The target is the PRC barrel domain of RimM, a ribosome maturation factor from Nostoc punctiforme.

Target sequence: EDEYHVLDLIGLEVFMQASGELVGTVVDIIPAGNDLLEVKLHPSFTTDKKQKTVLIPFVEAIAPVVDLKSNRIEITPPPGL

The site combines largely nonpolar strands with the loops around them. The binder is a 122-residue nanobody whose three variable loops, CDR1 to CDR3, sit on a supporting framework.

Starting binder: QVQLQESGGGLVQPGGSLRLSCAASGFSVQVWMMSWVRQAPGEGREWVSSILWSDGGTYYDDSVKGRFTIARDNVKNTLYLLMDSLKSDDTAVYYCTTLAAPKGTKDLLQVWGQGTQVTVSS

Computed backbone of the complex, before any changes:
Amino acid sequence: EDEYHVLDLIGLEVFMQASGELVGTVVDIIPAGNDLLEVKLHPSFTTDKKQKTVLIPFVEAIAPVVDLKSNRIEITPPPGL
Amino acid sequence: QVQLQESGGGLVQPGGSLRLSCAASGFSVQVWMMSWVRQAPGEGREWVSSILWSDGGTYYDDSVKGRFTIARDNVKNTLYLLMDSLKSDDTAVYYCTTLAAPKGTKDLLQVWGQGTQVTVSS
């Protein structure tokens, strides 16, 4: 079973897999059948101060790389991001 | 800004079917993914399904796999959730949400609809 403890995911930095750009940081996990990552966006990824976080499903196809030693998650957004 | 409007909820019997729709309107955006999320009274939000816009890949929570189908219509900018074999524990408000970027930016926006009620009761 390749599951992560919720506390291990909080604080991880989230990167665009293709570009290597820092998207934001995991600030919370919303429990579900598959957990949702609540990610606080880096300022370069948002101009809307009212929306500081986004919810990203924690599934392999969307977040294929989790590296706890490097404090990082990689996500695969569509091209053009 | 992008606006989302859900419809298609209602009262159905166990074993019944519904099709939810989520109409997207607003400014030009590049959609990364769209999702359905549900919430029953007194409970937290539960992710149901997502579709990635780039390749059309679909993903489902285990509790709905085989019963629900997420689909999109790029011409109408509409997301669907086809729900079959409904059970009482599917009762919830179903929200549509999108993660998208305005064209020419790398800003990420998450937009939520108002929700549509699904009630499964005999």

Residues are numbered sequentially along each chain, not by an antibody scheme. Every structure and binding outcome here comes from prediction, and none has been measured. Each variant is compared with the parent sequence, meaning the best design up to that point.

## Variant 1: L99Y

Q: Leu99, in the binder's CDR3, rests against target Val54. Compared with the parent sequence, does L99Y improve binding?

A: No, predicted binding is on a par, and leucine stays. Tyrosine packs against target Leu55 and hydrogen-bonds to its backbone, while binder Leu52 loses touch with target Ile62. The gains and losses may cancel.

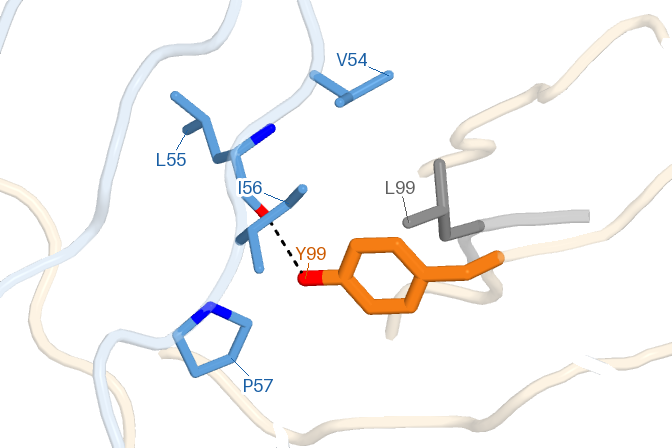
L99Y beside target Val54 and Leu55, with the old side chain gray, the new one orange and target residues blue. Here and below, any dashes link polar atoms that lie close in one sampled model; only those that persist from model to model count as bonds in the text.

## Variant 2: Y59F

Q: Tyr59, in CDR2, touches target Ala61. What is the predicted effect of Y59F on binding?

A: None. Phenylalanine meets the same alanine, which suggests that the ring makes the contact and the hydroxyl adds little. The parent sequence keeps tyrosine.

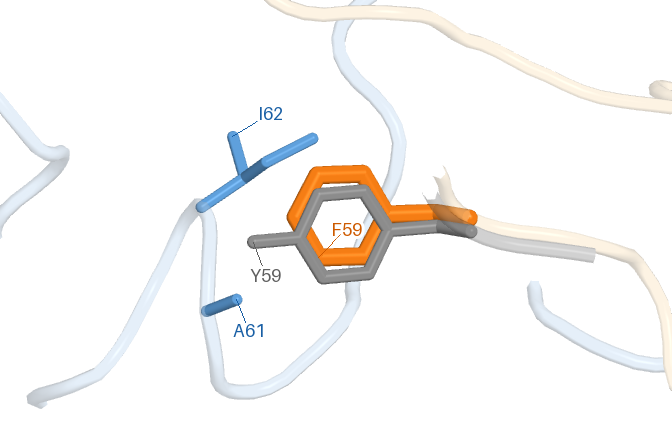
Y59F near target Ala61 and Ile62.

## Variant 3: Q110E

Q: Gln110, in CDR3, lies against target Val54 and Leu55 and hydrogen-bonds to the Leu55 backbone. Briefly, what does Q110E do to binding?

A: It impairs predicted binding and is dropped. No reliable bound arrangement emerges. Glutamate has glutamine's shape but lacks its hydrogen-bond donor, so it probably gives up the backbone bond while placing a charge beside nonpolar residues.

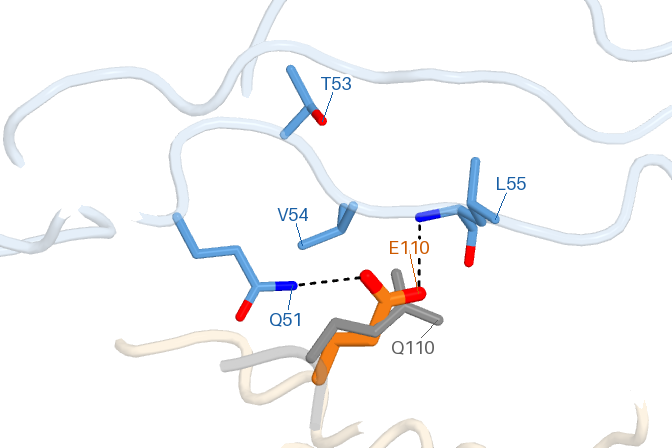
Q110E beside target Gln51, Thr53, Val54 and Leu55.

## Variant 4: Q110V

Q: Would Q110V, which puts valine where the binder's glutamine contacts target Val54 and Leu55, make binding worse or better?

A: Worse, by prediction, so glutamine remains. The variant's placement is too uncertain to read contacts from. Valine is uncharged, but it is short and its side chain cannot hydrogen-bond, suggesting that nonpolar character alone is not enough here.

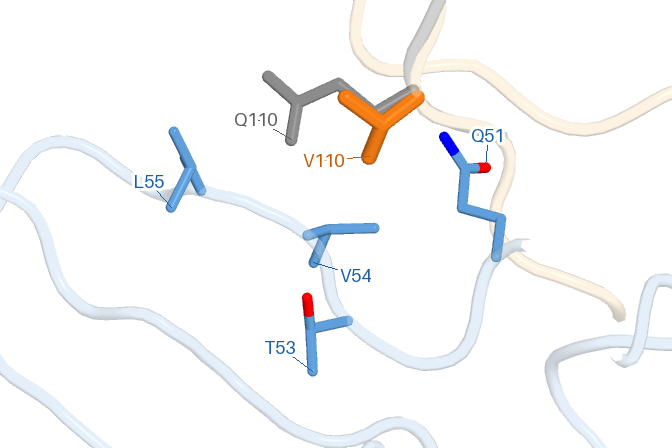
Q110V laid onto the parent's pose, near target Val54 and Leu55.

## Variant 5: Q110D

Q: If Q110D puts aspartate in place of the binder glutamine that bonds to the target's Leu55 backbone, does binding go down?

A: Yes, predicted binding drops, and the swap is set aside. Again there is no trustworthy complex to inspect. Aspartate likely shares glutamate's problems of negative charge and a missing donor, with less reach as well.

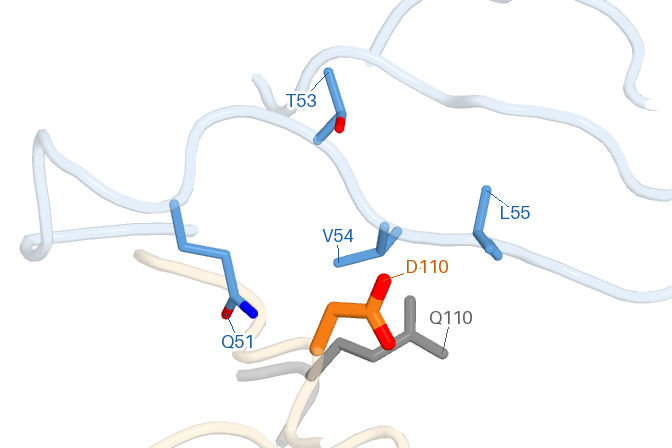
Q110D superimposed on the parent's pose, alongside target Thr53, Val54 and Leu55.

## Variant 6: W32V

Q: Trp32, in CDR1, nestles among target Ile56, Ile75, Pro77 and Pro78. Could W32V cost the binder some of its grip?

A: Yes, the modelled grip loosens, and tryptophan is retained. The variant cannot be placed with confidence. Valine is presumably too small to span the isoleucines and prolines that the broad indole ring covers.

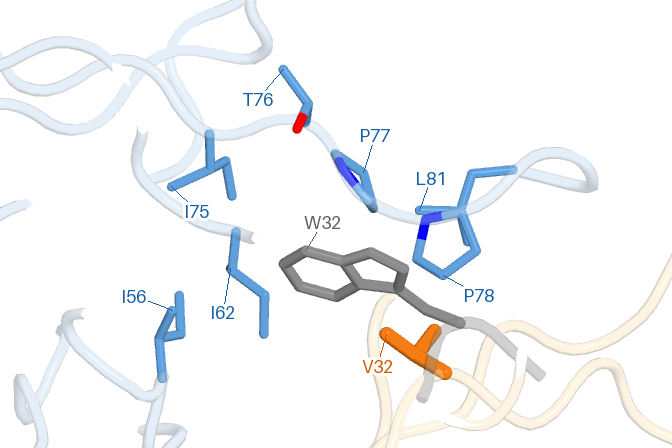
W32V among target Ile56, Ile75, Pro77 and Pro78.

## Variant 7: M33L

Q: Met33, in CDR1, leans on target Pro57. Does M33L bind better than the parent sequence?

A: Yes, predicted binding improves, and M33L joins the parent sequence. Leucine contacts target Ile62 instead, and binder Leu99 picks up target Ile56. A branched, less flexible side chain may seat this nonpolar part of the interface more snugly.

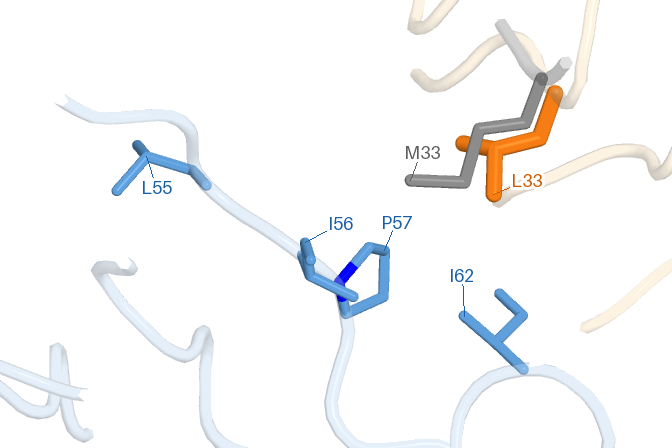
M33L with target Ile56, Pro57 and Ile62.

## Variant 8: A101F

Q: Ala101, in CDR3, touches target Leu81. What verdict describes the predicted consequence of A101F?

A: Improvement. Phenylalanine keeps that contact and also reaches target Phe45 and Pro77. The larger side chain probably buries nonpolar surface that alanine's methyl group leaves open. The parent sequence now carries M33L+A101F.

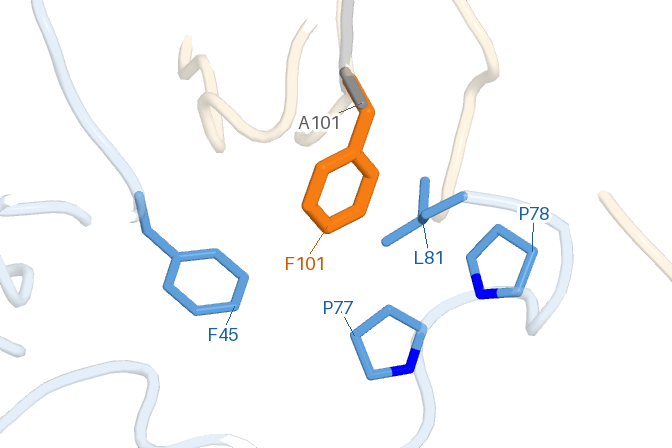
A101F amid target Phe45, Pro77, Pro78 and Leu81.

## Variant 9: D107L

Q: Asp107, in CDR3, lies along target Phe45, Thr46 and Thr47, hydrogen-bonding to Thr47's backbone and side chain. In short, how does D107L affect binding?

A: It has essentially no predicted effect, and aspartate stays. Leucine touches the same residues without the hydrogen bonds. Those bonds may be worth little overall, since polar groups must give up water to form them.

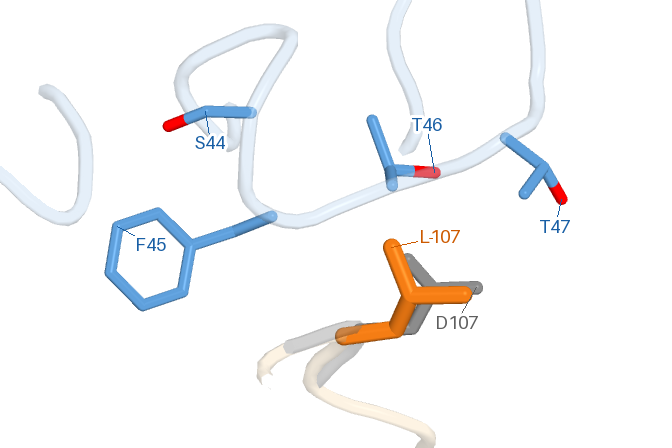
D107L along target Phe45, Thr46 and Thr47.

## Variant 10: L99W

Q: Binder Leu99 now contacts target Val54 and Ile56. Would L99W make for a worse binder or a better one?

A: A far worse one, by prediction, so leucine is kept. No dependable pose is found. Since tyrosine is tolerated here in the starting design, the likely trouble is tryptophan's wider double ring, although the swaps adopted since then may also leave less room.

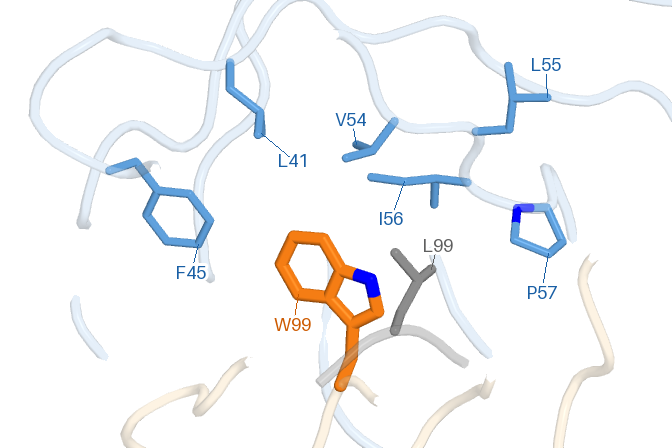
L99W near target Leu41, Phe45, Val54 and Ile56.

## Variant 11: D107P

Q: Binder Asp107 follows the target loop from Phe45 to Thr47 and bonds to Thr47. If D107P is introduced, does binding fall?

A: No, predicted binding holds steady, and the parent sequence is unchanged. Proline preserves the packing but not the hydrogen bonds. Elsewhere, binder Trp32 loses some contact while Leu33 and Lys106 gain some. As with leucine, lying against this loop seems to matter more than bonding to it.

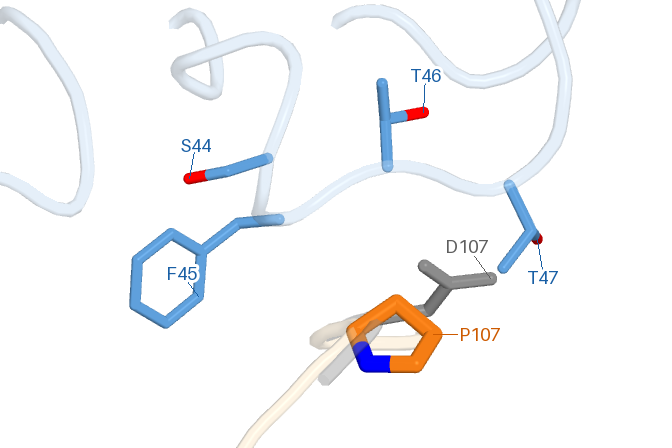
D107P beside target Ser44 through Thr47.

## Variant 12: F101I

Q: Binder Phe101 sits against target Phe45, Pro77 and Leu81. Could F101I loosen the binder's hold?

A: No, the computed hold stays about as before, and phenylalanine remains. Isoleucine shifts to target Pro78 and Gly80, and binder Trp32 gains a hydrogen bond to target Thr76. The position appears to reward nonpolar bulk without requiring an aromatic ring.

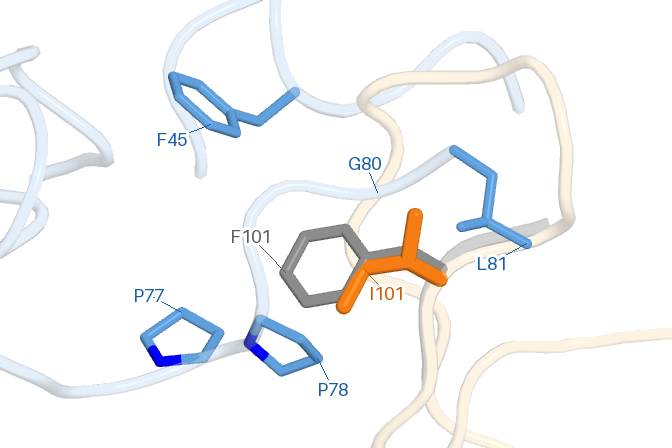
F101I with target Phe45, Pro77, Pro78, Gly80 and Leu81.

## Variant 13: L52V

Q: Leu52, in CDR2, meets target Ile62. Is binding improved over the parent sequence by L52V?

A: No, predicted binding is comparable, and the swap is not carried forward. Valine still reaches the same isoleucine, so a shorter nonpolar side chain apparently suffices.

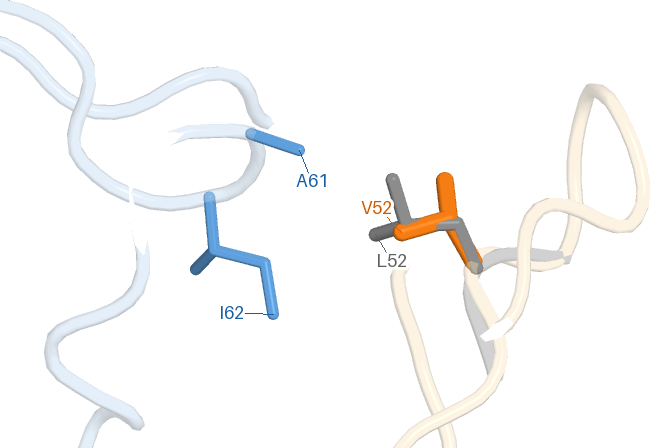
L52V next to target Ala61 and Ile62.

## Variant 14: Q110Y

Q: Binder Gln110 contacts target Val54 and Leu55 and bonds to the Leu55 backbone, while its own backbone bonds to target Gln51. What is predicted for Q110Y?

A: Decline. It is a large one, and glutamine stays. Tyrosine lies against target Gln51, Thr53 and Val54 without those hydrogen bonds. Binder Trp47 and Tyr59 also lose target Val59 and Ala61, respectively, suggesting that the ring shifts the whole binder. Glutamine's advantage over every replacement tried is probably a neutral amide at just the reach needed.

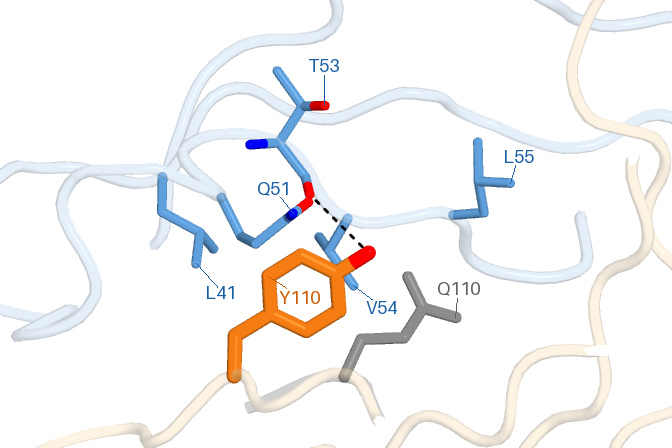
Q110Y near target Gln51, Thr53, Val54 and Leu55.

## Variant 15: L109F

Q: Leu109, in CDR3, only grazes target Gln51. Briefly, what does L109F mean for binding?

A: It impairs modelled binding and is left out. Phenylalanine makes equally faint contact, while its binder neighbour Leu108 parts from target Leu41. The ring may disturb the loop's shape, but its own contacts do not explain the decline.

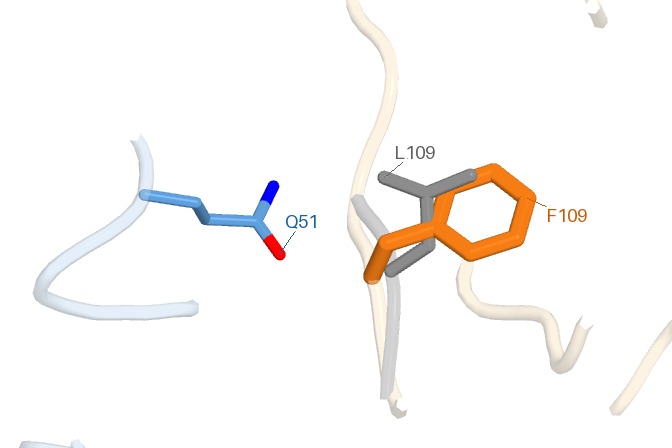
L109F and target Gln51.

## Variant 16: W32S

Q: Binder Trp32 now covers target Ile56, Ile62 and Ile75 through Pro78, and hydrogen-bonds to the Thr76 backbone. Would binding be better or worse with W32S?

A: Far worse, as computed, so tryptophan keeps its place. The variant has no well-defined position on the target. Small, polar serine presumably leaves the nonpolar patch uncovered. Together with the valine result, this points to a need for a large hydrophobic surface.

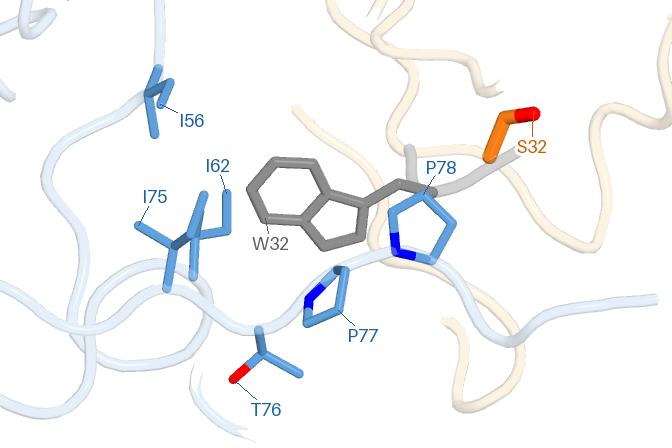
W32S among target Ile56, Ile62 and Ile75 through Pro78.

## Variant 17: Q30R

Q: Gln30, in CDR1, rests on target Pro78. Does binding go down with Q30R?

A: No, predicted binding goes up, and the parent sequence becomes Q30R+M33L+A101F. Arginine hydrogen-bonds to the backbone of target Pro78, Pro79 and Gly80 and packs against Leu81. Its long side chain, tipped with hydrogen-bond donors, likely suits the carbonyl oxygens along this stretch. Nearby, binder Phe101 trades target Leu81 for Pro78.

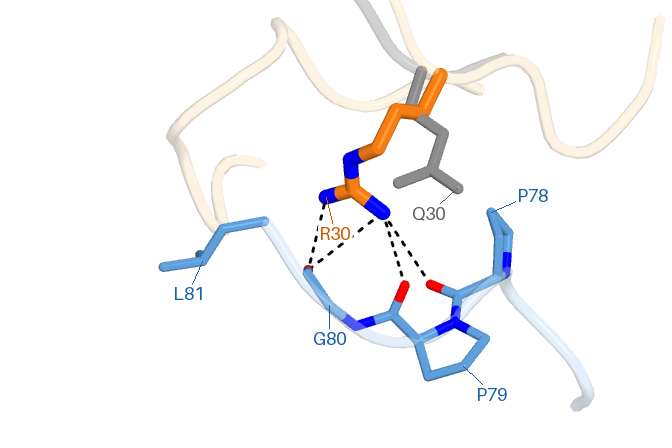
Q30R beside target Pro78, Pro79, Gly80 and Leu81.

## Variant 18: T105S

Q: Thr105, in CDR3, just brushes target Gly80 and Leu81. Might T105S weaken the grip?

A: No, the expected grip is much the same, and threonine stays. Serine skims target Leu81, and binder Arg30 loses its bond to the target's Pro78 backbone. Threonine's extra methyl group probably matters little at the rim of the interface.

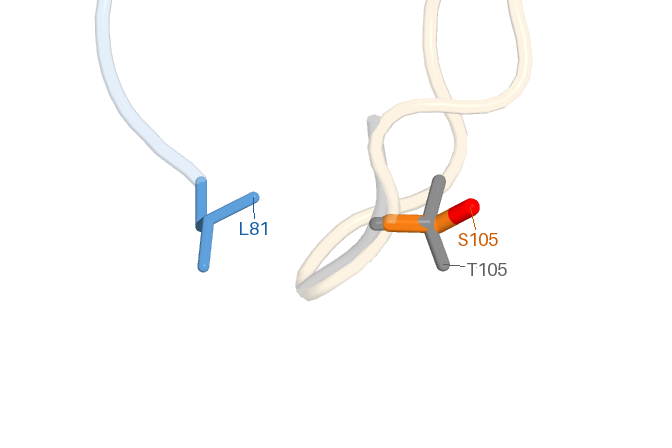
T105S near target Leu81.

## Variant 19: S50F

Q: Ser50, in CDR2, scarcely reaches target Pro57 and Ile62. Against the parent sequence, does S50F improve binding?

A: No, predicted binding declines sharply, and serine is retained. Phenylalanine presses on target Val59 and Ile62, but binder Arg30 and Trp32 lose their bonds to the backbone of target Pro78 and Thr76, respectively. Binder Phe101 also leaves target Phe45. The ring may act as a wedge, making local contacts at the expense of the wider fit.

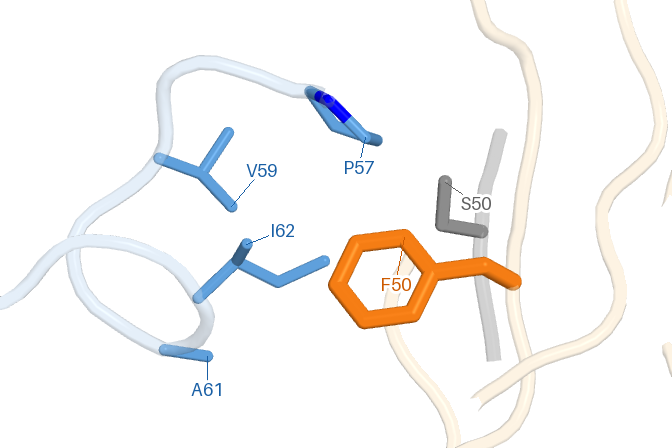
S50F with target Pro57, Val59, Ala61 and Ile62.

## The best design and what the target favors

The best design is Q30R+M33L+A101F, which is predicted to bind far better than the starting binder and has a confidently modelled interface.

Final binder: QVQLQESGGGLVQPGGSLRLSCAASGFSVRVWLMSWVRQAPGEGREWVSSILWSDGGTYYDDSVKGRFTIARDNVKNTLYLLMDSLKSDDTAVYYCTTLAFPKGTKDLLQVWGQGTQVTVSS

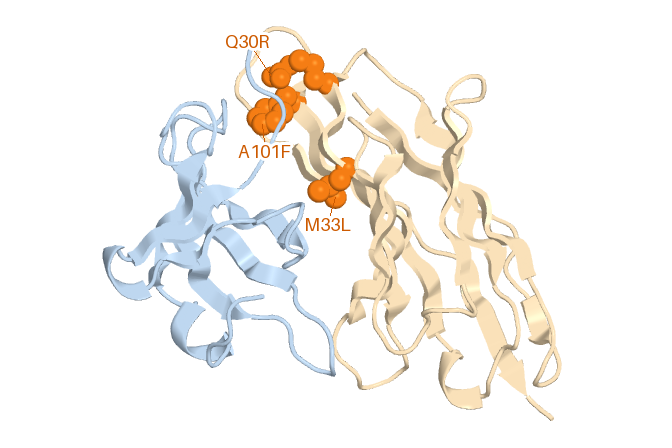
The whole final complex, with the target pale blue, the binder pale orange and the side chains changed by Q30R+M33L+A101F as orange spheres.

The predictions favor a binder that covers the target's nonpolar surface and hydrogen-bonds to its exposed backbone. The clearest anchors are binder Trp32, a broad ring over the target's isoleucines and prolines, and binder Gln110, a neutral amide reaching the backbone of target Leu55. Around them, modelled binding benefits from leucine at 33, arginine at 30 to engage the target's Pro78 to Gly80 backbone, and a sizeable nonpolar residue at 101, where phenylalanine and isoleucine fare alike.

Other contacts appear in the final model but are untested by swaps. Framework Trp47 lies on target Asn34, Leu36, Pro57 and Val59, and framework Trp112 on target Leu55. Binder Lys106 forms a salt bridge with target Glu21, and binder Leu108 pairs backbone to backbone with target Phe45.

Binder positions 52, 59 and 105 accept the conservative swaps tried, 107 accepts leucine or proline, and 99 accepts tyrosine in the starting design, all without predicted gain. The predictions argue against shrinking Trp32, against acidic, short or aromatic replacements for Gln110, and against the bulk of phenylalanine at 50 or 109 or tryptophan at 99. They favor added size only where there appears to be open target surface to reach.